# Mutating a minibinder against a LysR family substrate-binding domain

The target was a LysR family substrate-binding domain-containing protein from Paraburkholderia.

Target sequence: MSPLFPRLIHAYRTQRPKVNISLLELSSSLQIEAIEQRELDVGLLRLPDNAPRTELVFTPLMEEPLLVAMHAGHRLAKATSIKIKDLRGDPFIAYPRAAGVAVSQQILALCAKRGFEPQVVQEAQQASTLIGLTATGLGIALVPATLQTIAVPGVVFRMLDETDTTTTLYIAHRYGDANARAMQFAELALGLR

Starting binder: MTIREILDELIRELFPGATILAWDDDDDDDDDDEARPLFMDKDGWIYFAHLEGNDLTIYYTTN

Predicted structure:
């Protein structure tokens, strides 16, 4: 969520009081379930390992780096080079370990590739809670780069000095769905970037 | 004004500097409430939006 959105909602409701606005953060697993049940036609998600690749079509929309979120007093807060192996001894804050949470699966795999399992000391259901918990000094988090726009005092974000630490946002829809045109247009728009 | 034009105006008011990436709708359908823009705000967050009557719903993900 952009940090400007609450201010924008307030100003907008003053100008257009008849429009009701809902902002919904939907997990990747929840969106897949909703698409399968025909409650949602198109989703924006990161691809979990158990994604139904025969029933749904997944088209890459945007690739972004994973960053390390940490409190400003962390030993690595001012480091110029951070590798995932440098985080082996740190407590982690993560989304729930339940199956279908794509970013958590990716983080586990990246740590396993470097020979360790992260010690998750706290789980958070939402991005703002996850970033807010890093401000307490309870642990670090690996997050998509867009989450650095969640401004929480006392939190810094740092790049990983790695070649395999990107995450991809996909458009998802049912195979054969008429909504495939939005997917085709999004692919063309990405190609122009 | 079409539903696309209404949504474009609402998005630009709510998210100054946003870029509409695509529209997810059926070309043969004259039901205006099915137009769904995909857009990016100036900070790089990506959203779908759906306007049904007076209810604007905006979706995004972080995980």
């Amino acid at each position: 969520m952009s940090p400007l959105f609450p201010r924008l909602i307030h100003a907008y409701r003053t100008q257009r009081p008849k429009v009701n606005i809902s902002l919904l953060e939907l997990s990747s697993s929840l969106q897949i379930e909703a698409i399968e049940q025909r409650e949602l036609d198109v989703g924006l998600l990161r691809l979990p390992d158990n994604a139904p690749r025969t029933e749904l079509v997944f088209t890459p929309l945007m690739e972004e780096p994973l960053l390390v979120a940490m409190h400003a007093g962390h030993r690595l807060a001012k480091a110029t080079s951070i590798k995932i192996k440098d985080l082996r001894g740190d407590p982690f804050i993560a989304y729930p370990r339940a199956a279908g949470v794509a970013v958590s699966q990716q983080i586990l795999a990246l740590c396993a590739k470097r020979g360790f399992e992260p010690q998750v000391v706290q789980e958070a259901q939402q991005a703002s809670t996850l970033i807010g918990l890093t401000a307490t000094g309870l642990g670090i988090a690996l997050v998509p780069a867009t989450l650095q726009t969640i401004a929480v005092p006392g939190v810094v974000f740092r790049m990983l000095d790695e070649t395999d630490t990107t995450t991809t946002l996909y458009i998802a829809h049912r195979y054969g769905d008429a909504n495939a045109r939005a997917m085709q247009f999004a692919e063309l728009a990405l190609g122009l970037r | 004004m079409t539903i696309r034009e209404i949504l474009d105006e609402l998005i630009r008011e709510l998210f100054p500097g946003a870029t509409i990436l695509a529209w997810d709708d059926d070309d043969d359908d004259d039901d205006d409430d099915e137009a769904r823009p995909l857009f990016m705000d100036k900070d790089g967050w990506i959203y779908f939006a759906h306007l049904e009557g007076n209810d604007l719903t905006i979706y995004y993900t972080t995980n």

All structures and outcomes here were predicted, and none was measured.

## Thr57 to Ile

Binder Thr57, in strand 4, lay against target Leu24. On this prediction, Ile would make binding stronger, and the variant became the parent. Ile57 only grazed target Ser22 and Leu24, while binder Thr61 gained contact with target Leu45 and packing elsewhere was lost. The contacts offered no clear explanation.

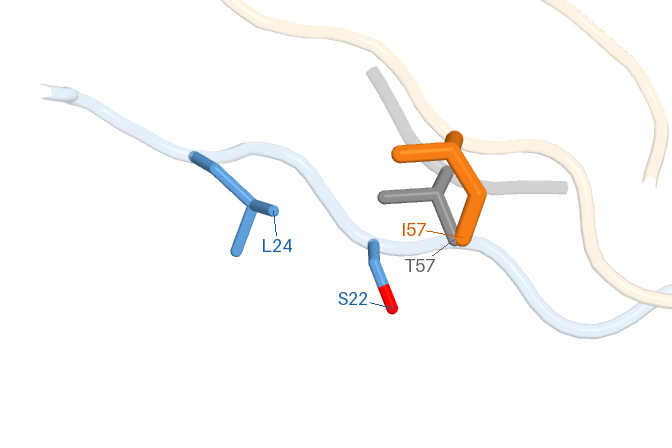
Thr57 to Ile, with the old side chain gray, the new one orange, and target Ser22 and Leu24 blue. The close-ups each come from a single predicted structure, whose polar contacts are dashed; the discussion ignores those that don't recur across predictions.

## Leu10 to Gln

Leu10, in the binder's helix, rested on target Tyr12 and Arg16. Gln was expected to weaken binding and was dropped. It merely brushed target Val19, suggesting that a polar amide could not replace leucine's nonpolar packing.

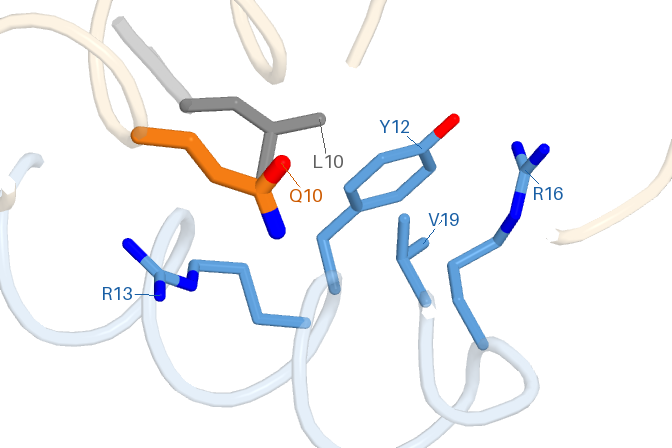
Leu10 to Gln, with target Tyr12, Arg16 and Val19.

## Asp24 to Ser

Binder loop residue Asp24 touched target Arg181 and Phe185. With Ser in place, the binder was predicted to bind about as before, so the parent stayed. Ser24 kept only a faint contact, with target Ala182, implying that the aspartate's packing contributed little.

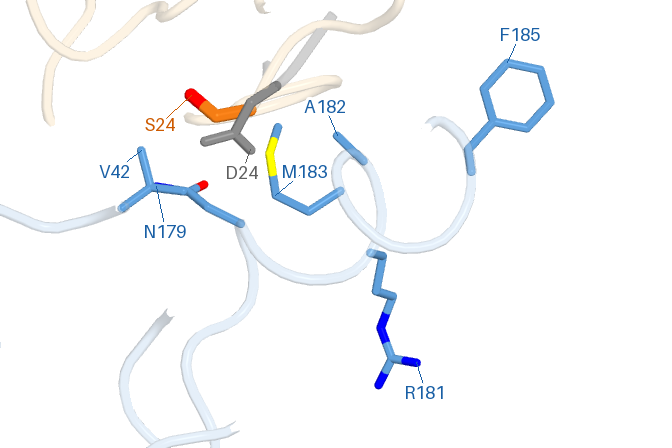
Asp24 to Ser, with target Arg181, Ala182 and Phe185.

## Asp43 to His, Ile46 to Val and Ile57 to Thr

In the binder, loop residue Asp43 touched target Thr149, and Ile57 grazed target Ser22 and Leu24. Ile46, in binder strand 3, sat against target Leu44, Leu61, Met62 and Leu169. As modelled, the three mutations would make binding little different, and none was kept.

His43 added target Pro3, Thr57 settled back on target Leu24, and the shorter Val46 lost target Leu61 and Met62. Gains and losses may have cancelled.

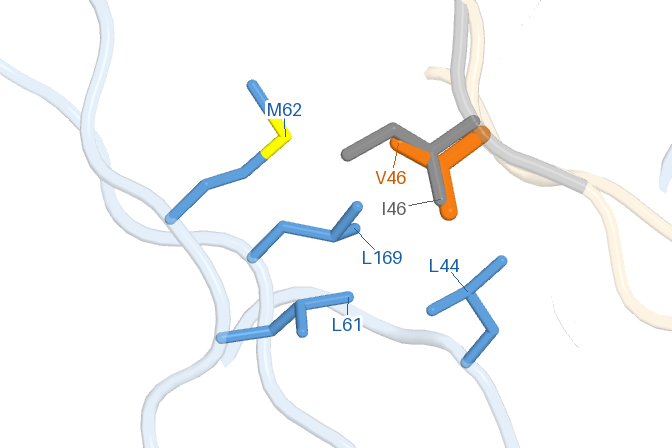
Ile46 to Val, with target Leu44, Leu61, Met62 and Leu169.

## Leu21 to Phe

Leu21, in binder strand 1, contacted target Leu192. Phe was expected to weaken binding and was set aside. The ring met target Leu61 and Leu190 instead, and binder Asp24 and Leu38 lost target Phe185. Its bulk may have shifted this side of the binder.

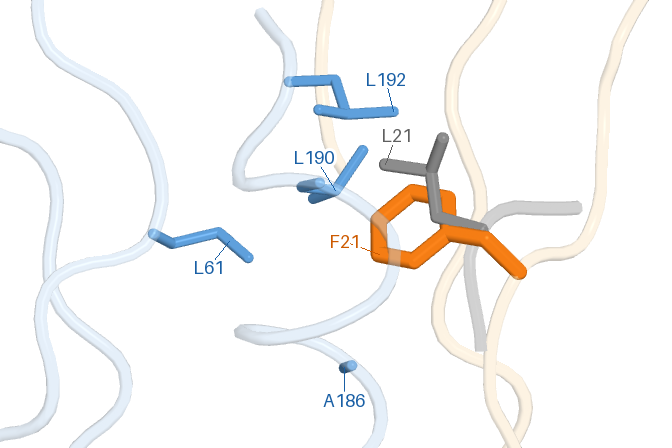
Leu21 to Phe, with target Leu61, Leu190 and Leu192.

## Ala22 to Leu, Ile58 to Thr and Asn63 to Asp

Binder Ala22, in strand 1, touched target Phe185 and Leu188. Ile58, in binder strand 4, lay on target Leu23 and paired its backbone with target Ser22 and Leu24. The binder's terminal Asn63 hydrogen-bonded to the backbone of target Ser28, Ala102 and Val103.

With these mutations, the binder was predicted to bind far more loosely, and the parent stood. The variant could not be placed reliably on the target. Crowding at 22, lost hydrophobic packing at 58 and added charge at 63 were all possible causes.

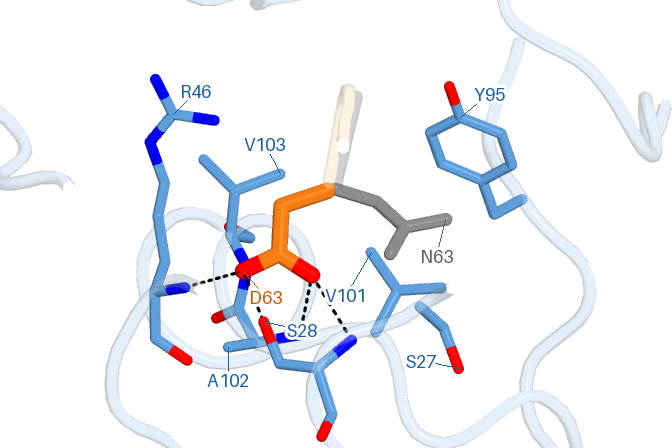
Asn63 to Asp, with target Ser28, Tyr95, Val101, Ala102 and Val103.

## Ile46 to Phe

Binder Ile46 occupied the hydrophobic patch of target Leu44, Leu61, Met62 and Leu169. On this prediction, Phe would make binding stronger, and it was carried forward. The ring touched the same residues, probably covering them more fully, and binder Thr61 gained contact with target Leu44.

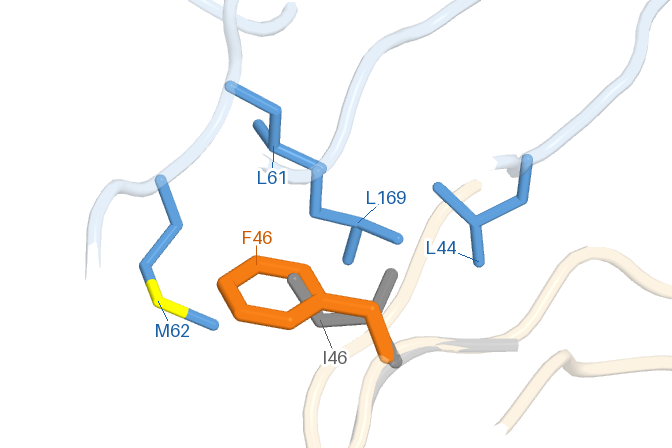
Ile46 to Phe, with target Leu44, Leu61, Met62 and Leu169.

## Glu9 to Arg, Leu10 to Thr and Asp55 to Ala

On the binder's helix, Glu9 formed a salt bridge with target Arg16, and Leu10 leaned on target Tyr12. Binder Asp55, in strand 4, hydrogen-bonded to target Asn20. The combination was expected to weaken binding and was discarded.

Arg9 put a positive charge beside target Arg16, and Ala55 lost the hydrogen bond. Thr10 still touched target Tyr12 and hydrogen-bonded to it, but offered less nonpolar surface. Any of these could have contributed.

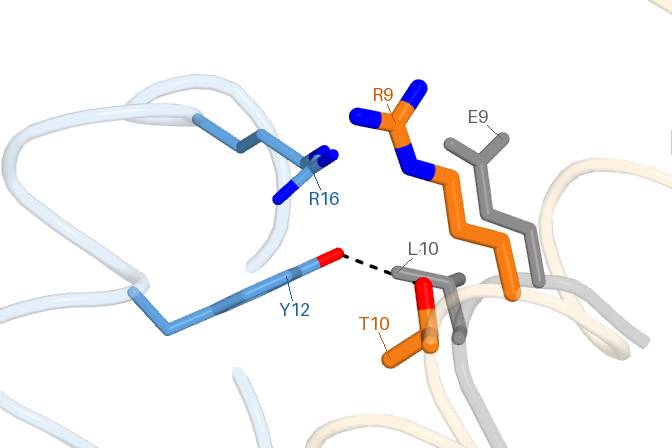
Leu10 to Thr and Glu9 to Arg, with target Tyr12 and Arg16.

## Asp24 to Ser, Asp26 to Glu and Arg36 to Ile

In a binder loop, Asp24 touched target Arg181 and Phe185, and Asp26 formed a salt bridge with that arginine. Arg36, in binder strand 2, formed another with target Asp41. Once mutated, the binder was predicted to bind more tightly, and it became the parent.

Ile36 packed against target Val42, Ser24 made only glancing contacts, and Glu26 had no lasting partner. Hydrophobic packing may have outweighed the lost salt bridges. Ser24 alone had changed little, which pointed toward the other mutations without separating them.

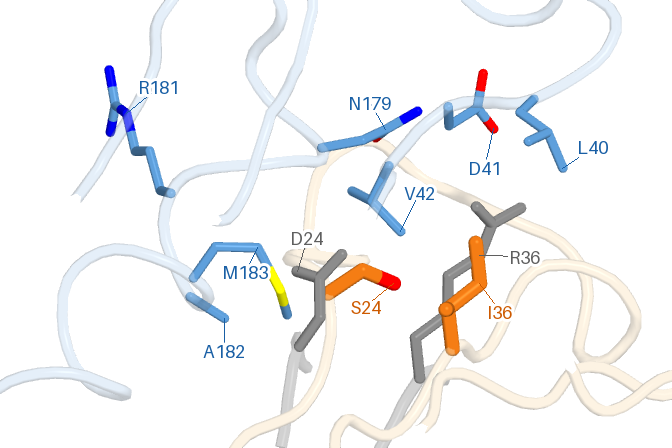
Asp24 to Ser and Arg36 to Ile, with target Asp41, Val42 and Arg181.

## Ile6 to Trp, Trp23 to Gln and Pro37 to Ala

The binder's Ile6 (helix) and Pro37 (strand 2) made no persistent target contact, while its Trp23 (strand 1) skimmed target Ala182 and Met183. These mutations were expected to improve binding, and all were kept.

Trp6 reached target Arg16 and Val19, and binder Leu10 also gained that valine. Gln23 and Ala37 touched lightly around target Phe185. An indole can lie favorably against arginine, and removing proline can regularize a strand, but neither effect was isolated.

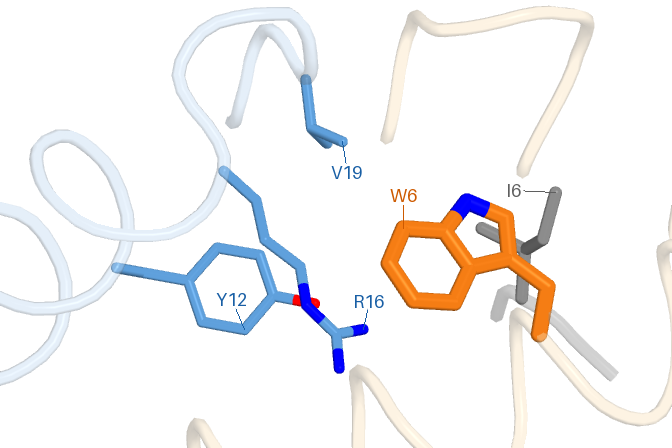
Ile6 to Trp, with target Tyr12, Arg16 and Val19.

## Ala37 to Glu, Tyr59 to Trp and Tyr60 to Gln

Binder Ala37 grazed target Phe185. In binder strand 4, Tyr59 lay on target Leu24, Leu26 and Leu40 and hydrogen-bonded to the backbone of target Val42. Its neighbor Tyr60 covered target Leu23, Leu24 and Glu25. With all three changed, the binder was predicted to bind much more loosely, so the parent remained.

Glu37 still only grazed the target. Trp59 kept the leucine contacts but hydrogen-bonded to target Gln31 instead, and Gln60 lost packing against target Leu23 and Leu24. Binder Glu9 also lost its salt bridge, so several losses may have added up.

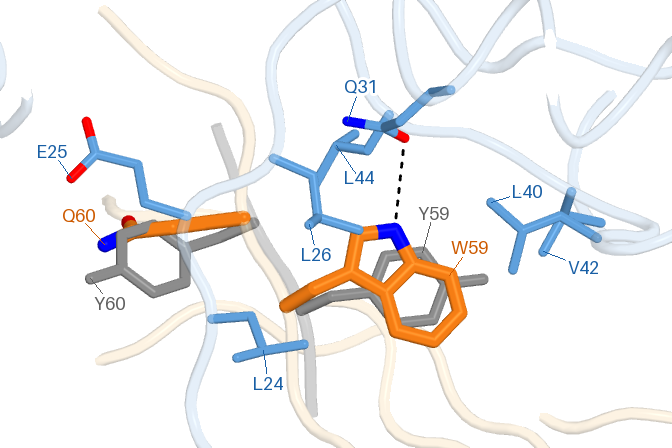
Tyr59 to Trp and Tyr60 to Gln, with target Leu24, Glu25, Leu26, Gln31 and Val42.

## Tyr60 to Gln

Besides packing its ring, binder Tyr60 paired its backbone with target Leu24 and Leu26. On this prediction, Gln alone would make binding weaker, and it was not kept. The backbone pairing survived but the side-chain packing vanished, suggesting that the ring mattered. The drop was smaller than in the preceding variant, so Glu37, Trp59 or both had probably added harm.

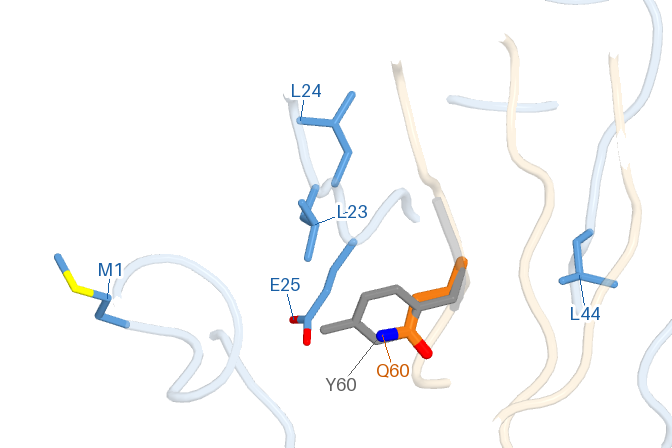
Tyr60 to Gln, with target Leu23, Leu24 and Glu25.

## Trp6 to Glu, Ser24 to Asn and Phe48 to Ile

Binder Trp6 touched target Arg16 and Val19, and binder Ser24 now touched target Arg181. Phe48, in binder strand 3, met target Val42, Gly43, Leu44, Ile171 and Phe185. The mutations were expected to leave binding much as it was, and the parent was retained.

Glu6 made no lasting contact, Asn24 kept target Arg181, and Ile48 lost only target Ile171. This cast doubt on Trp6 as the sole source of the earlier gain.

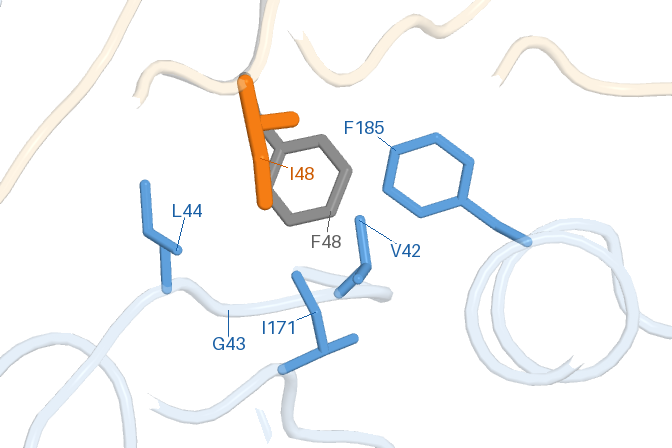
Phe48 to Ile, with target Val42, Leu44, Ile171 and Phe185.

## Asp55 to Asn

Binder Asp55 hydrogen-bonded to target Asn20. With Asn substituted, the binder was predicted to bind about as before, and Asp stayed. The hydrogen bond persisted, so the charge appeared unnecessary.

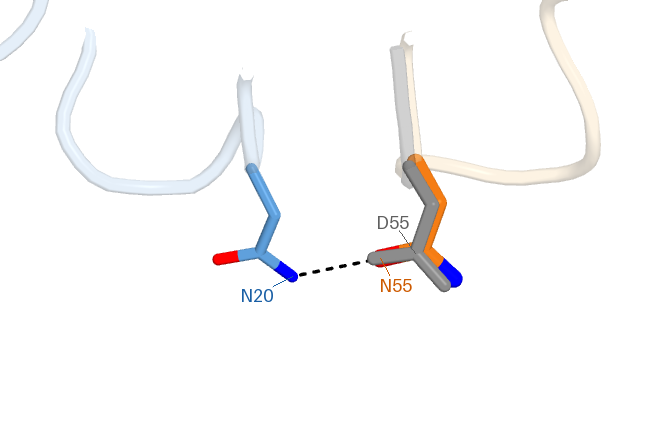
Asp55 to Asn, with target Asn20.

## Phe46 to Tyr

Binder Phe46 covered target Leu44, Leu61, Met62 and Leu169. As computed, Tyr would make binding little different, so Phe remained. The contacts were unchanged, suggesting that the ring did the work and the hydroxyl was tolerated.

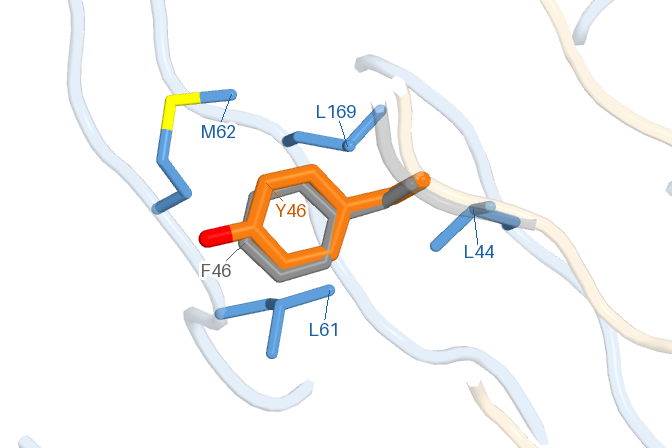
Phe46 to Tyr, with target Leu44, Leu61, Met62 and Leu169.

## Glu26 to Gly

Binder loop residue Glu26 had no stable partner on the target. Gly was expected to leave binding roughly as it was and was not adopted. It found no partner either, consistent with a position that contributed little.

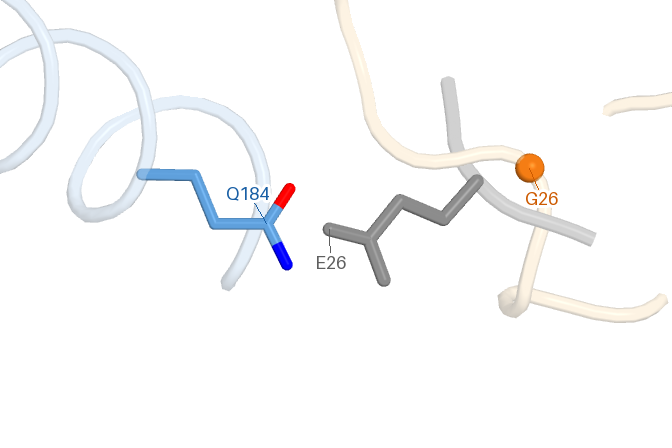
Glu26 to Gly, with target Gln184.

## The resulting binder

The best design carried Ile6 to Trp, Trp23 to Gln, Asp24 to Ser, Asp26 to Glu, Arg36 to Ile, Pro37 to Ala, Ile46 to Phe and Thr57 to Ile. It was predicted to bind far better than the starting binder, with a confidently modelled interface.

Final binder: MTIREWLDELIRELFPGATILAQSDEDDDDDDDEAIALFMDKDGWFYFAHLEGNDLIIYYTTN

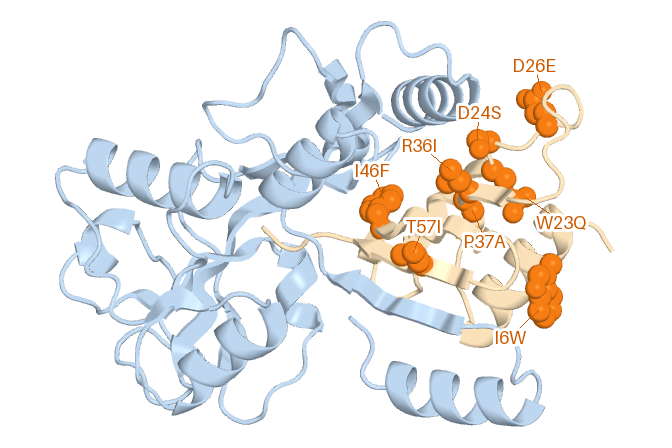
The final complex, with the target pale blue, the binder pale orange and the mutated side chains as orange spheres.

## What the target wants from a binder

The predictions favored a binder whose residues 54, 56, 58 and 60 paired backbones with the target from Asn20 to Leu26, with nonpolar packing alongside. The clearest preferences in the binder were Phe or Tyr at 46 for the patch around target Leu44, Tyr at 60 over target Leu23 and Leu24, Leu at 10 beside target Tyr12, and Ile at 57. Binder Ile36 and Trp6 were favored only within groups of mutations.

On less direct evidence, the predictions supported keeping binder Glu9 opposite target Arg16, along with the binder's Ala22, Ile58, Tyr59 and Asn63. Binder Trp45 and Thr62 made broad contacts but were never varied. Binder position 55 accepted Asp or Asn, 48 accepted Ile within a combination, and 24 and 26 were permissive.

The predictions argued against polar replacements at binder positions 10 and 60, a bulky ring at 21 and, more tentatively, a positive charge facing target Arg16.